The target is an ArdA-like antirestriction protein, possibly a single domain of it: MTHIENDRDVLDVRDLIERYEALRSELDDLTDLLGELRGSGGDHQWEGDWFPVTLIRDSYFQDYAQEMAEDIGAISGDASWPKNHIDWESAAQELQIDYSSVEFDGTTYWYR

The starting antibody Fv, numbered sequentially along each chain, is: VH: EVKLQESGPSLVKPSQTLSLTCSVTGDYFILQQWSWIRQFPGNRLEYMGFVDDIGNAGYNPSLKSRISITRDTSKNQYYLDLNSVTTEDTAVYYCANAGLRYWGQGTTVTVSS VL: DIELTQSPATLSVTPGNSVSISCRASQSVTSPNGSRRLFWYQQKSHESPRLLIKYASSRFSGIPSRFSGSGSGTDFTLSINSVETEDLAVYFCQQNVYGHRTFGGGTKLEIK

Predicted starting complex, target first:
């Protein structure tokens, strides 16, 4: 029972309690995540500390590294050669040395 | 090849501000965050903090009240200011990228009357 | 903060022999995706630290094959096979699992 609309004539309180417990669990998870990120730099300030704005999912990090290399001009986006011969796994792993990890909802994310 | 070089005074008096510059040349575009590390007599290394590519910084909590790390992107220079120094701040100061893969040569700073 | 304890503090070796240096972490330095965020540095007299081993066991670019790393969890080892006289240095471990990078206290390798 994940959503209860306020357009019913009769409400089941058990559905309200279930939603309340779900919202409490989400708040706890976000509190832990924000506590891990606090003071890590970035462009968002909250409660006197800086926070990173971008979390990169671990499974996307390799694509992210390639996109960054193209965006900053380290490699041309116009031609597939030689970028289609680059060991992007190795390149991404070396870039990732600059990043920190955090767990959120069972998924690893990277930030800096 | 990325090259980092620290510069600044080698002698600072107690209670003054230590100010250092890191100059970066070479392929620096993918290395977006820059860090300061110091090495005390006796070899102990301490990570001091970093500045990111938009000018915001994160600091070692032990230094947070005294430290400022800033940048000038037009010059590819990164700055360390450490306020209210004591003789315990005598160290070799290094700049490096955020992942500590590339280091400068270091500059020795002595805090002494 | 994750505390790194290196042993021994000083090591003497005859050239050609092999040595091992230990680094023990106060808590795991493995990120949830299995990445071991433990790094080894060499620092020769009057030089800056030089990255030797990334991700516990992978040599950084240009590092001789006599250097190798191993370990998992909280226990890590740097091995130098057939030590050469130019290997005289202090060796440091470093972790960056989260935003707080810390270093081991160092191991001084002396040549007999």
């Amino acid at each position: 029972m994940t959503h209860i609309e306020n357009d019913r004539d009769v409400l089941d309180v058990r559905d309200l309690i279930e939603r309340y417990e779900a919202l409490r669990s989400e708040l706890d998870d976000l509190t832990d995540l924000l506590g891990e990120l606090r003071g890590s730099g970035g462009d968002h300030q909250w409660e006197g500390d800086w926070f990173p704005v971008t979390l990169i999912r671990d499974s996307y990090f390799q694509d992210y590294a390639q996109e960054m290399a193209e965006d900053i001009g380290a490699i041309s986006g116009d031609a597939s050669w030689p970028k289609n011969h680059i060991d992007w796994e190795s390149a991404a792993q070396e870039l990732q040395i600059d990043y920190s990890s955090v767990e959120f909802d069972g998924t690893t994310y990277w930030y800096r | 090849e990325v090259k980092l070089q620290e510069s600044g005074p080698s002698l600072v008096k107690p209670s003054q501000t230590l100010s250092l510059t890191c100059s970066v040349t070479g392929d620096y575009f993918i290395l977006q965050q820059w860090s300061w590390i110091r090495q005390f007599p006796g070899n102990r290394l301490e990570y001091m903090g970093f500045v990111d590519d938009i000018g915001n910084a994160g600091y070692n909590p032990s230094l947070k009240s005294r430290i400022s790390i800033t940048r000038d992107t037009s010059k590819n220079q990164y700055y360390l200011d450490l306020n209210s120094v004591t003789t315990e701040d005598t160290a070799v100061y290094y700049c490096a990228n955020a992942g500590l893969r590339y280091w400068g040569q270091g500059t020795t700073v002595t805090v002494s009357s | 903060d994750i505390e790194l304890t290196q042993s021994p503090a000083t090591l003497s070796v005859t050239p050609g022999n092999s040595v091992s240096i230990s680094c023990r972490a106060s808590q795991s330095v493995t990120s949830p995706n299995g990445s071991r965020r433990l790094f080894w540095y060499q620092q020769k007299s009057h030089e800056s630290p030089r990255l030797l081993i990334k991700y516990a066991s992978s040599r950084f670019s240009g590092i001789p094959s006599r250097f190798s790393g191993s370990g998992s969890g909280t226990d890590f080892t740097l091995s130098i096979n057939s030590v050469e006289t130019e290997d005289l240095a202090v060796y440091f471990c470093q972790q960056n699992v989260y935003g707080h990078r810390t270093f081991g206290g160092g191991t001084k390798l002396e040549i007999k």

All structures and binding effects described here are computed, and none has been measured.

We begin with heavy-chain I30R + light-chain R37N, and predicted binding is reduced. Neither this variant nor the starting design settles into a reliable pose, so contacts cannot tell us why. The starting design remains the baseline.

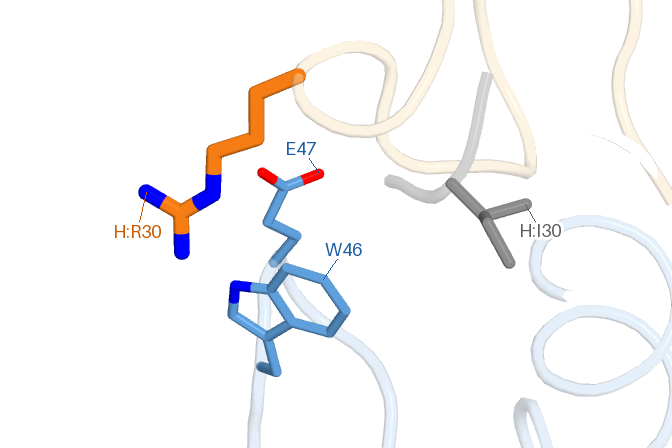
Heavy-chain I30R near target W46 and E47, with the old binder laid onto the new pose, the old side chain gray, the new one orange and target residues blue. Dashes in these pictures mark polar contacts in a single prediction; the text goes by what most predictions agree on, which may be fewer bonds.

Next comes heavy-chain Q33V + light-chain Y98K. Predicted binding is greatly improved, and a credible pose appears. Heavy-chain V33, in CDR-H1, rests against target D98 and R112, while light-chain K98, in CDR-L3, only grazes target E36, S100, S101 and Y111. A compact valine may fit where glutamine did not, and lysine may suit this acidic target, but we cannot separate the two effects. Both edits enter the baseline.

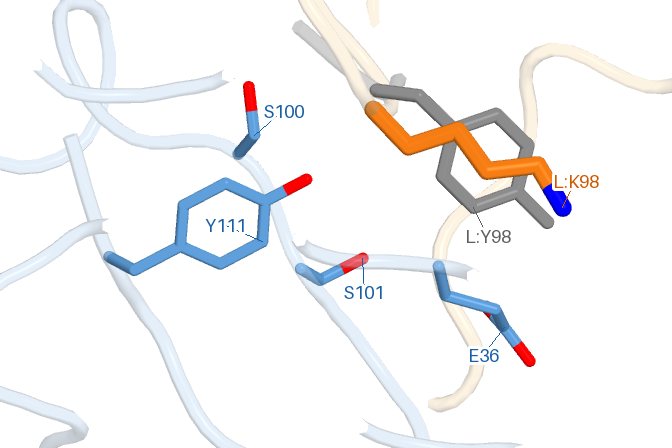
Light-chain Y98K beside target E36, S100, S101 and Y111.

With heavy-chain D52Y + A57V, both in CDR-H2, the variant comes out far behind in the prediction. In the baseline, heavy-chain D52 forms a salt bridge with target R112, and the backbone of heavy-chain A57 hydrogen-bonds to target G42 and D43. Now no dependable pose remains. Tyrosine cannot supply the negative charge, and valine might crowd the target loop.

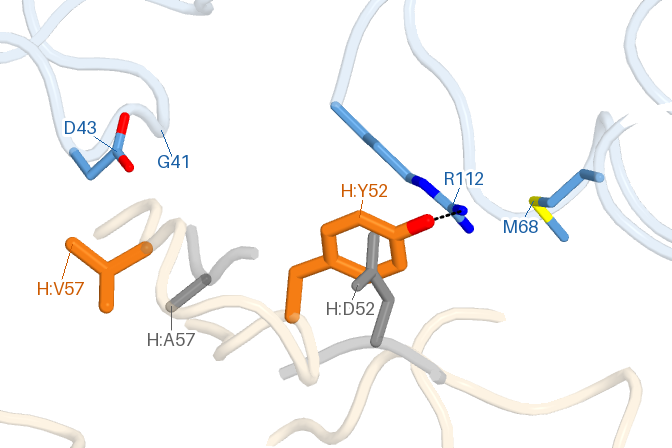
Heavy-chain A57V and D52Y with target G41, D43, M68 and R112.

Heavy-chain D52Q + light-chain R101H reduces predicted binding. Two salt bridges disappear: heavy-chain Q52 leaves target R112 for G41 and G42, and light-chain H101 has no stable contact where arginine paired with target D98. The pose shifts, and heavy-chain L31 comes away from target M68, A69 and I72. Those charge pairs plausibly help hold the antibody in position.

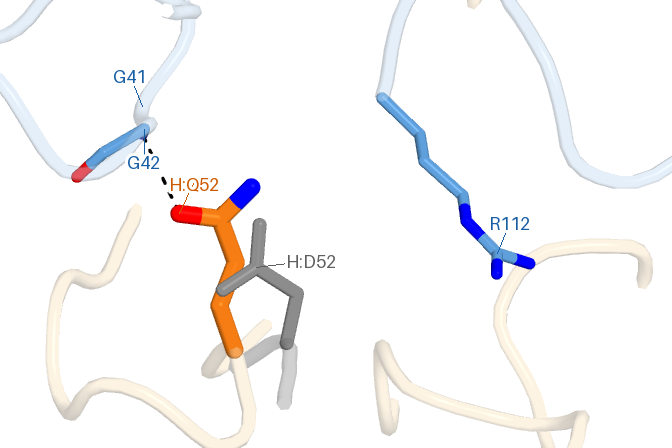
Heavy-chain D52Q with target G41, G42 and R112, the old binder laid onto the new pose.

For heavy-chain A57T + light-chain N33K, predicted binding is essentially unchanged. The threonine keeps alanine's backbone bonds and adds hydrogen bonds to target G42 and D43. The lysine, in CDR-L1, turns a hydrogen bond with target D58 into a salt bridge and trades packing on target W110 for T108. Packing lost elsewhere, including heavy-chain R101 against target E94, may offset these gains. Neither edit is kept here.

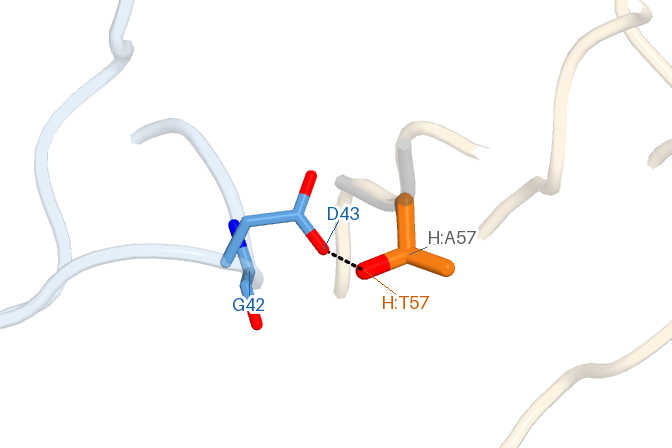
Heavy-chain A57T beside target G42 and D43.

Now take heavy-chain D53Y + G58L + light-chain S31D + N33K. This variant comes out ahead in the prediction. Heavy-chain Y53 packs against target I72 and heavy-chain L58 against target G41, where the smaller originals made only glancing contact. Light-chain K33 bridges to target D58 and lies against both T108 and W110, while light-chain D31, like the serine before it, just brushes target S101 and W110. Better filling of the interface is a reasonable explanation, though no single edit can claim the gain. All four join the baseline.

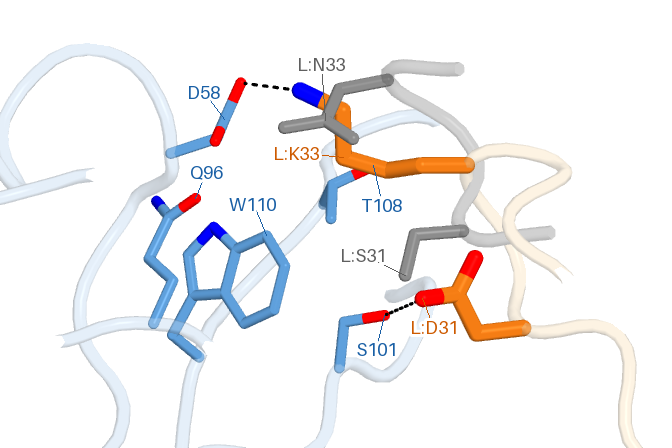
Light-chain N33K and S31D with target D58, Q96, S101, T108 and W110.

Light-chain Y55W + V97Y leaves predicted binding reduced. The tryptophan, in CDR-L2, makes fuller contact with target I97, but the tyrosine in CDR-L3 stays as peripheral as the valine was. Meanwhile light-chain N96 loses its backbone bond to target S100, and light-chain K33 leaves target T108. The added bulk may disturb its neighbors.

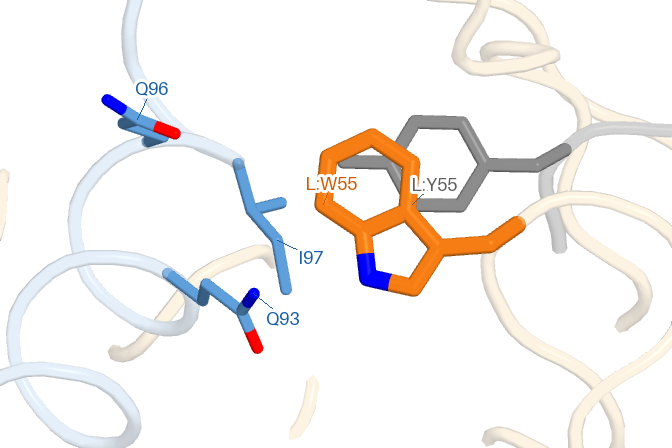
Light-chain Y55W near target Q93, Q96 and I97.

Predicted binding is sharply reduced by heavy-chain L58I + light-chain R37E, and the pose becomes unreliable. Light-chain R37 had been hydrogen-bonding to the backbone of target I97 and Y99. Glutamate cannot donate those bonds, and it brings negative charge toward an acidic protein. That is the likelier cause, although isoleucine may also fit less well than leucine against target G41.

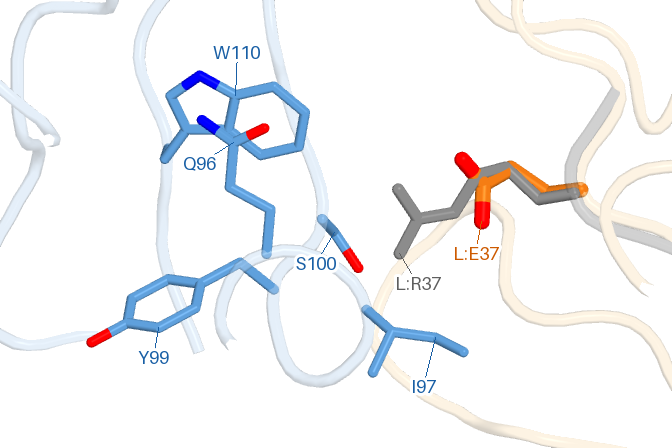
Light-chain R37E with target Q96, I97, Y99, S100 and W110, the variant laid onto the earlier design's pose.

With heavy-chain I54Y + A57T, predicted binding is improved. Heavy-chain I54 had no lasting contact, whereas the tyrosine lies against target M68, D71 and I72 and hydrogen-bonds to D71. A ring with a polar tip suits this helical patch, which mixes greasy side chains with a carboxylate. The threonine again adds hydrogen bonds to target G42 and D43, and now packs against G42 too. The pair is carried into the baseline.

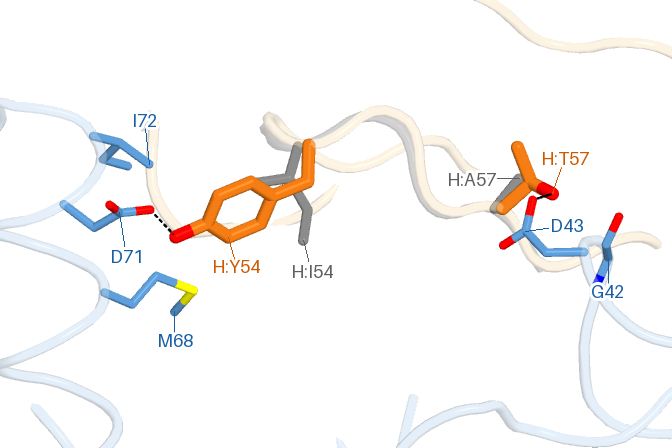
Heavy-chain A57T and I54Y with target G42, D43, M68, D71 and I72.

The variant heavy-chain F50Y + Y54W + N56T + light-chain P32S falls behind in the prediction. Heavy-chain W54 keeps target M68 and I72 but gives up D71, hydrogen bond included. Heavy-chain Y50 still sits against target R112, and heavy-chain T56 remains marginal at target D43. Light-chain S32 gains hydrogen bonds to target S101 and E103 but loses proline's packing on S101 and V102. These new bonds apparently do not make up for the losses.

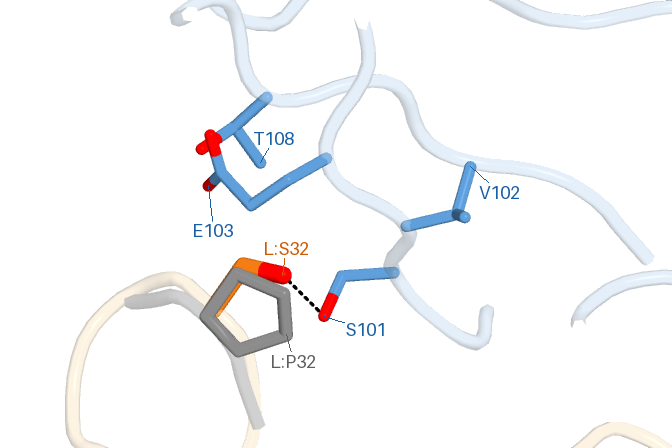
Light-chain P32S beside target S101, V102, E103 and T108.

Heavy-chain F50H + Y53E + T57G + light-chain P32T also reduces predicted binding. Heavy-chain H50 stays against target R112. Heavy-chain E53 trades target I72 for M68 and forms a salt bridge with R112, but heavy-chain D52 loses its own, so the charge pair has merely moved. Glycine at heavy-chain 57 retains only the backbone bonds. Light-chain T32 adds hydrogen bonds to target S101 and T108, which seem not to compensate.

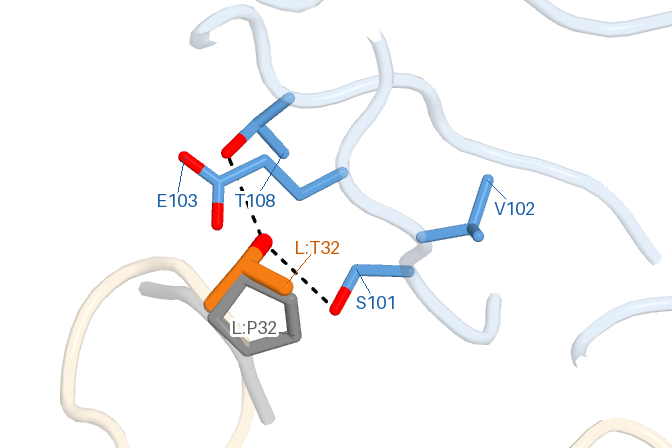
Light-chain P32T beside target S101, V102, E103 and T108.

When we try heavy-chain V33I + light-chain R101S, the variant comes out behind in the prediction. The isoleucine reproduces valine's contacts with target D98 and R112. The serine, however, loses arginine's hydrogen bond to the backbone of target D98 and finds no replacement. Reach may matter at light-chain 101, although the larger isoleucine could also contribute to small packing losses elsewhere.

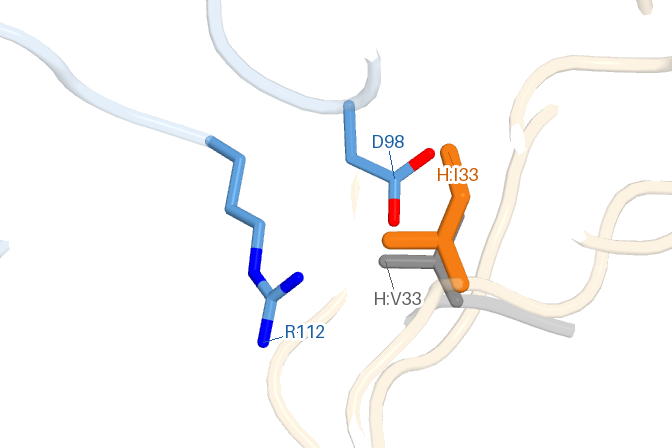
Heavy-chain V33I with target D98 and R112.

For heavy-chain F50Y + Y53V, predicted binding is greatly reduced. The new residues keep the old partners, target R112 and I72 respectively, so their own contacts do not explain the drop. Nearby, heavy-chain T57 and Y59 lose backbone bonds to target D43 and G41, which suggests that CDR-H2 sits less well against that loop.

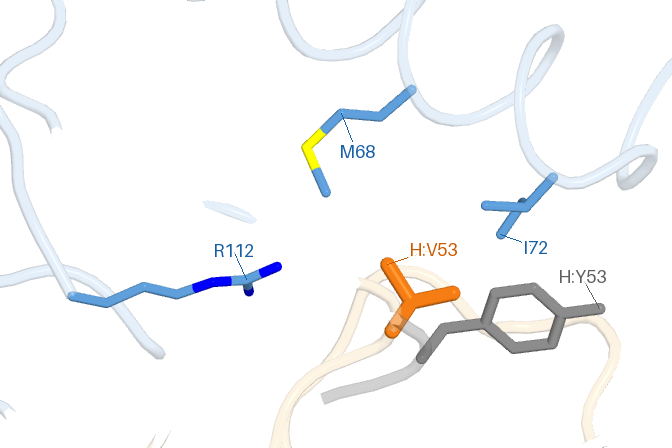
Heavy-chain Y53V with target M68, I72 and R112.

Heavy-chain L58Y + light-chain Y55R lands far behind in the prediction. Locally both gain contacts: the tyrosine adds target S40 to G41, and the arginine, replacing a residue at the fringe, bonds to the backbone of target Q93 and packs against I97. But heavy-chain I30 loses target I72, and heavy-chain L31 loses target M68 and A69. The new contacts may come at the expense of that hydrophobic cluster.

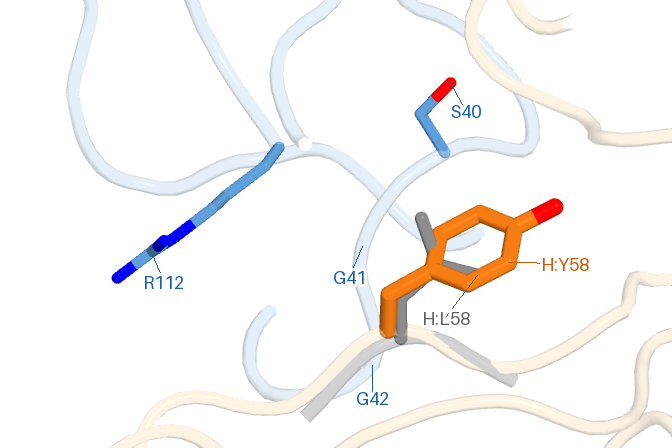
Heavy-chain L58Y with target S40, G41, G42 and R112.

With heavy-chain Y53E + light-chain P32E, predicted binding is reduced. Heavy-chain E53 touches target M68 and I72, placing a charge on a nonpolar patch. Light-chain E32 keeps proline's partners and hydrogen-bonds to target S101, but it approaches target E36, where repulsion is likely. In CDR-H1, heavy-chain L31 and V33 also lose their backbone bonds to target R112 and D98.

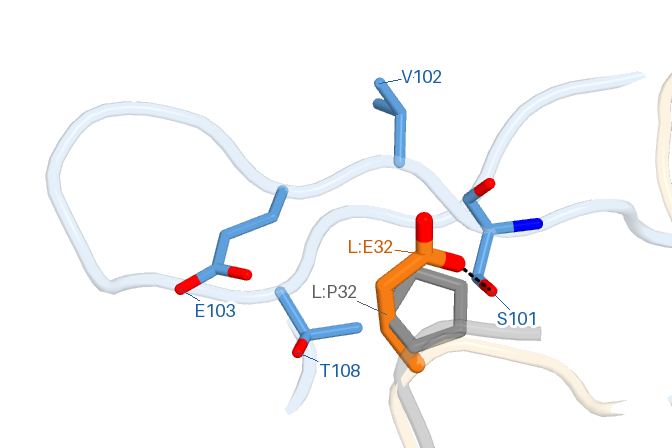
Light-chain P32E beside target S101, V102, E103 and T108.

Heavy-chain I30S + R101G comes out behind in the prediction. Neither smaller residue holds on to the target: isoleucine's packing against target I72 is gone, as is the salt bridge from the CDR-H3 arginine to target E94. Heavy-chain F29 moves onto I72, but heavy-chain L31 loses that whole helical patch. Either truncation could account for the decline.

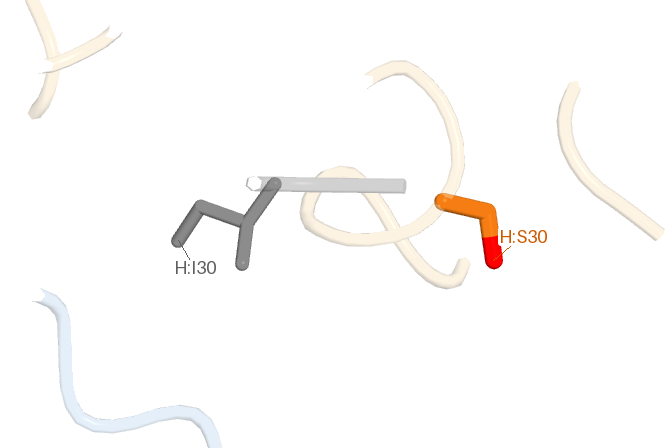
Heavy-chain I30S, the old binder laid onto the new pose, with no target residue close enough to draw.

Predicted binding is much reduced with heavy-chain Y54V + light-chain H100T. Valine hardly reaches target I72, and the packing on M68 and the hydrogen bond to D71 vanish. The light-chain histidine had only skimmed target S40, and threonine makes no stable contact, so the missing tyrosine is the more probable cause.

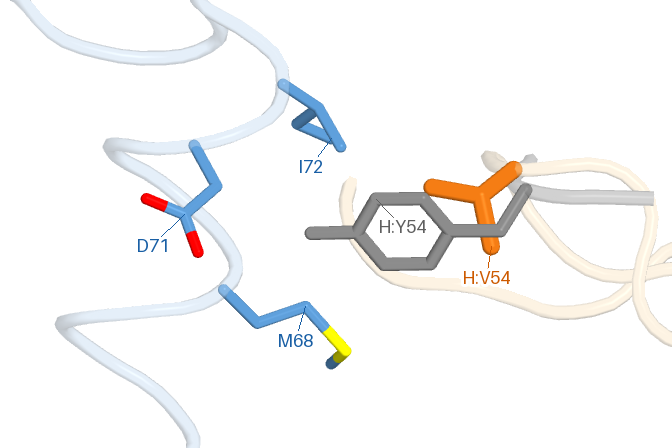
Heavy-chain Y54V near target M68, D71 and I72.

Heavy-chain V33Q + light-chain K98G puts the variant far behind in the prediction, with no trustworthy pose. In the baseline, the valine sits against target D98 and R112 with a backbone bond to D98, and the lysine forms a salt bridge with target E36. Editing these two positions first produced a pose, so at least one of them probably anchors it.

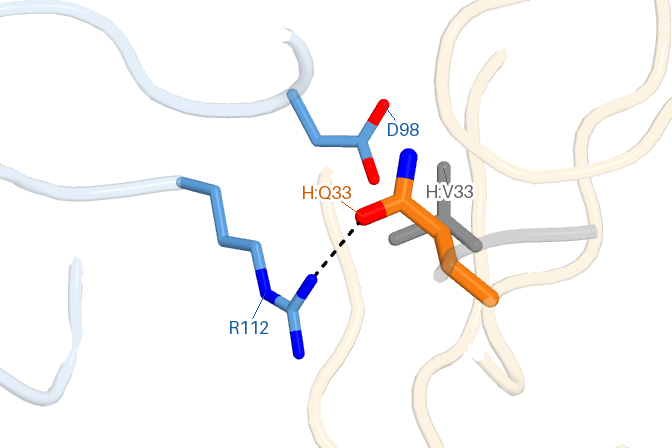
Heavy-chain V33Q with target D98 and R112.

The best design therefore carries heavy-chain Q33V + D53Y + I54Y + A57T + G58L and light-chain S31D + N33K + Y98K. Its predicted binding is far better than that of the starting design, and its interface is modelled with moderate confidence.

Its sequence is: VH: EVKLQESGPSLVKPSQTLSLTCSVTGDYFILQVWSWIRQFPGNRLEYMGFVDYYGNTLYNPSLKSRISITRDTSKNQYYLDLNSVTTEDTAVYYCANAGLRYWGQGTTVTVSS VL: DIELTQSPATLSVTPGNSVSISCRASQSVTDPKGSRRLFWYQQKSHESPRLLIKYASSRFSGIPSRFSGSGSGTDFTLSINSVETEDLAVYFCQQNVKGHRTFGGGTKLEIK

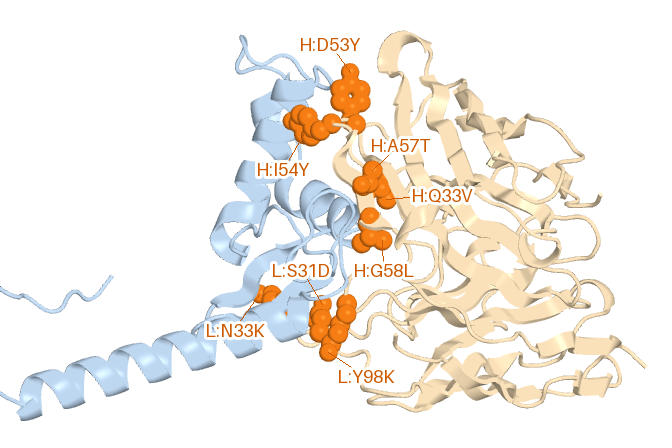
The final complex, with the target pale blue, the binder pale orange and side chains that differ from the start as orange spheres.

So what does this target want? Since the edits came in groups, each preference is an inference. The predictions favor a compact valine at heavy-chain 33 against target D98 and R112, with heavy-chain F50 and a negative charge at heavy-chain 52 also meeting R112. They favor covering the target helix around M68 and I72 with heavy-chain I30, L31, Y53 and Y54, the last also bonding to target D71. Along the target's G41 to D43 loop, they favor backbone pairing through heavy-chain T57 and Y59, with leucine between them.

Long, positive side chains are favored elsewhere: light-chain K98 at target E36, light-chain K33 at target D58, heavy-chain R101 at target E94, and light-chain R37 and R101 at the target backbone from Q96 to Y99. Proline at light-chain 32 is preferred to the polar replacements tried. The predictions argue against glutamate at light-chain 32 or 37 or heavy-chain 53, against shrinking the heavy-chain tyrosines at 53 and 54, and against extra bulk that wins a local contact while loosening the hold on the target's helix or backbone.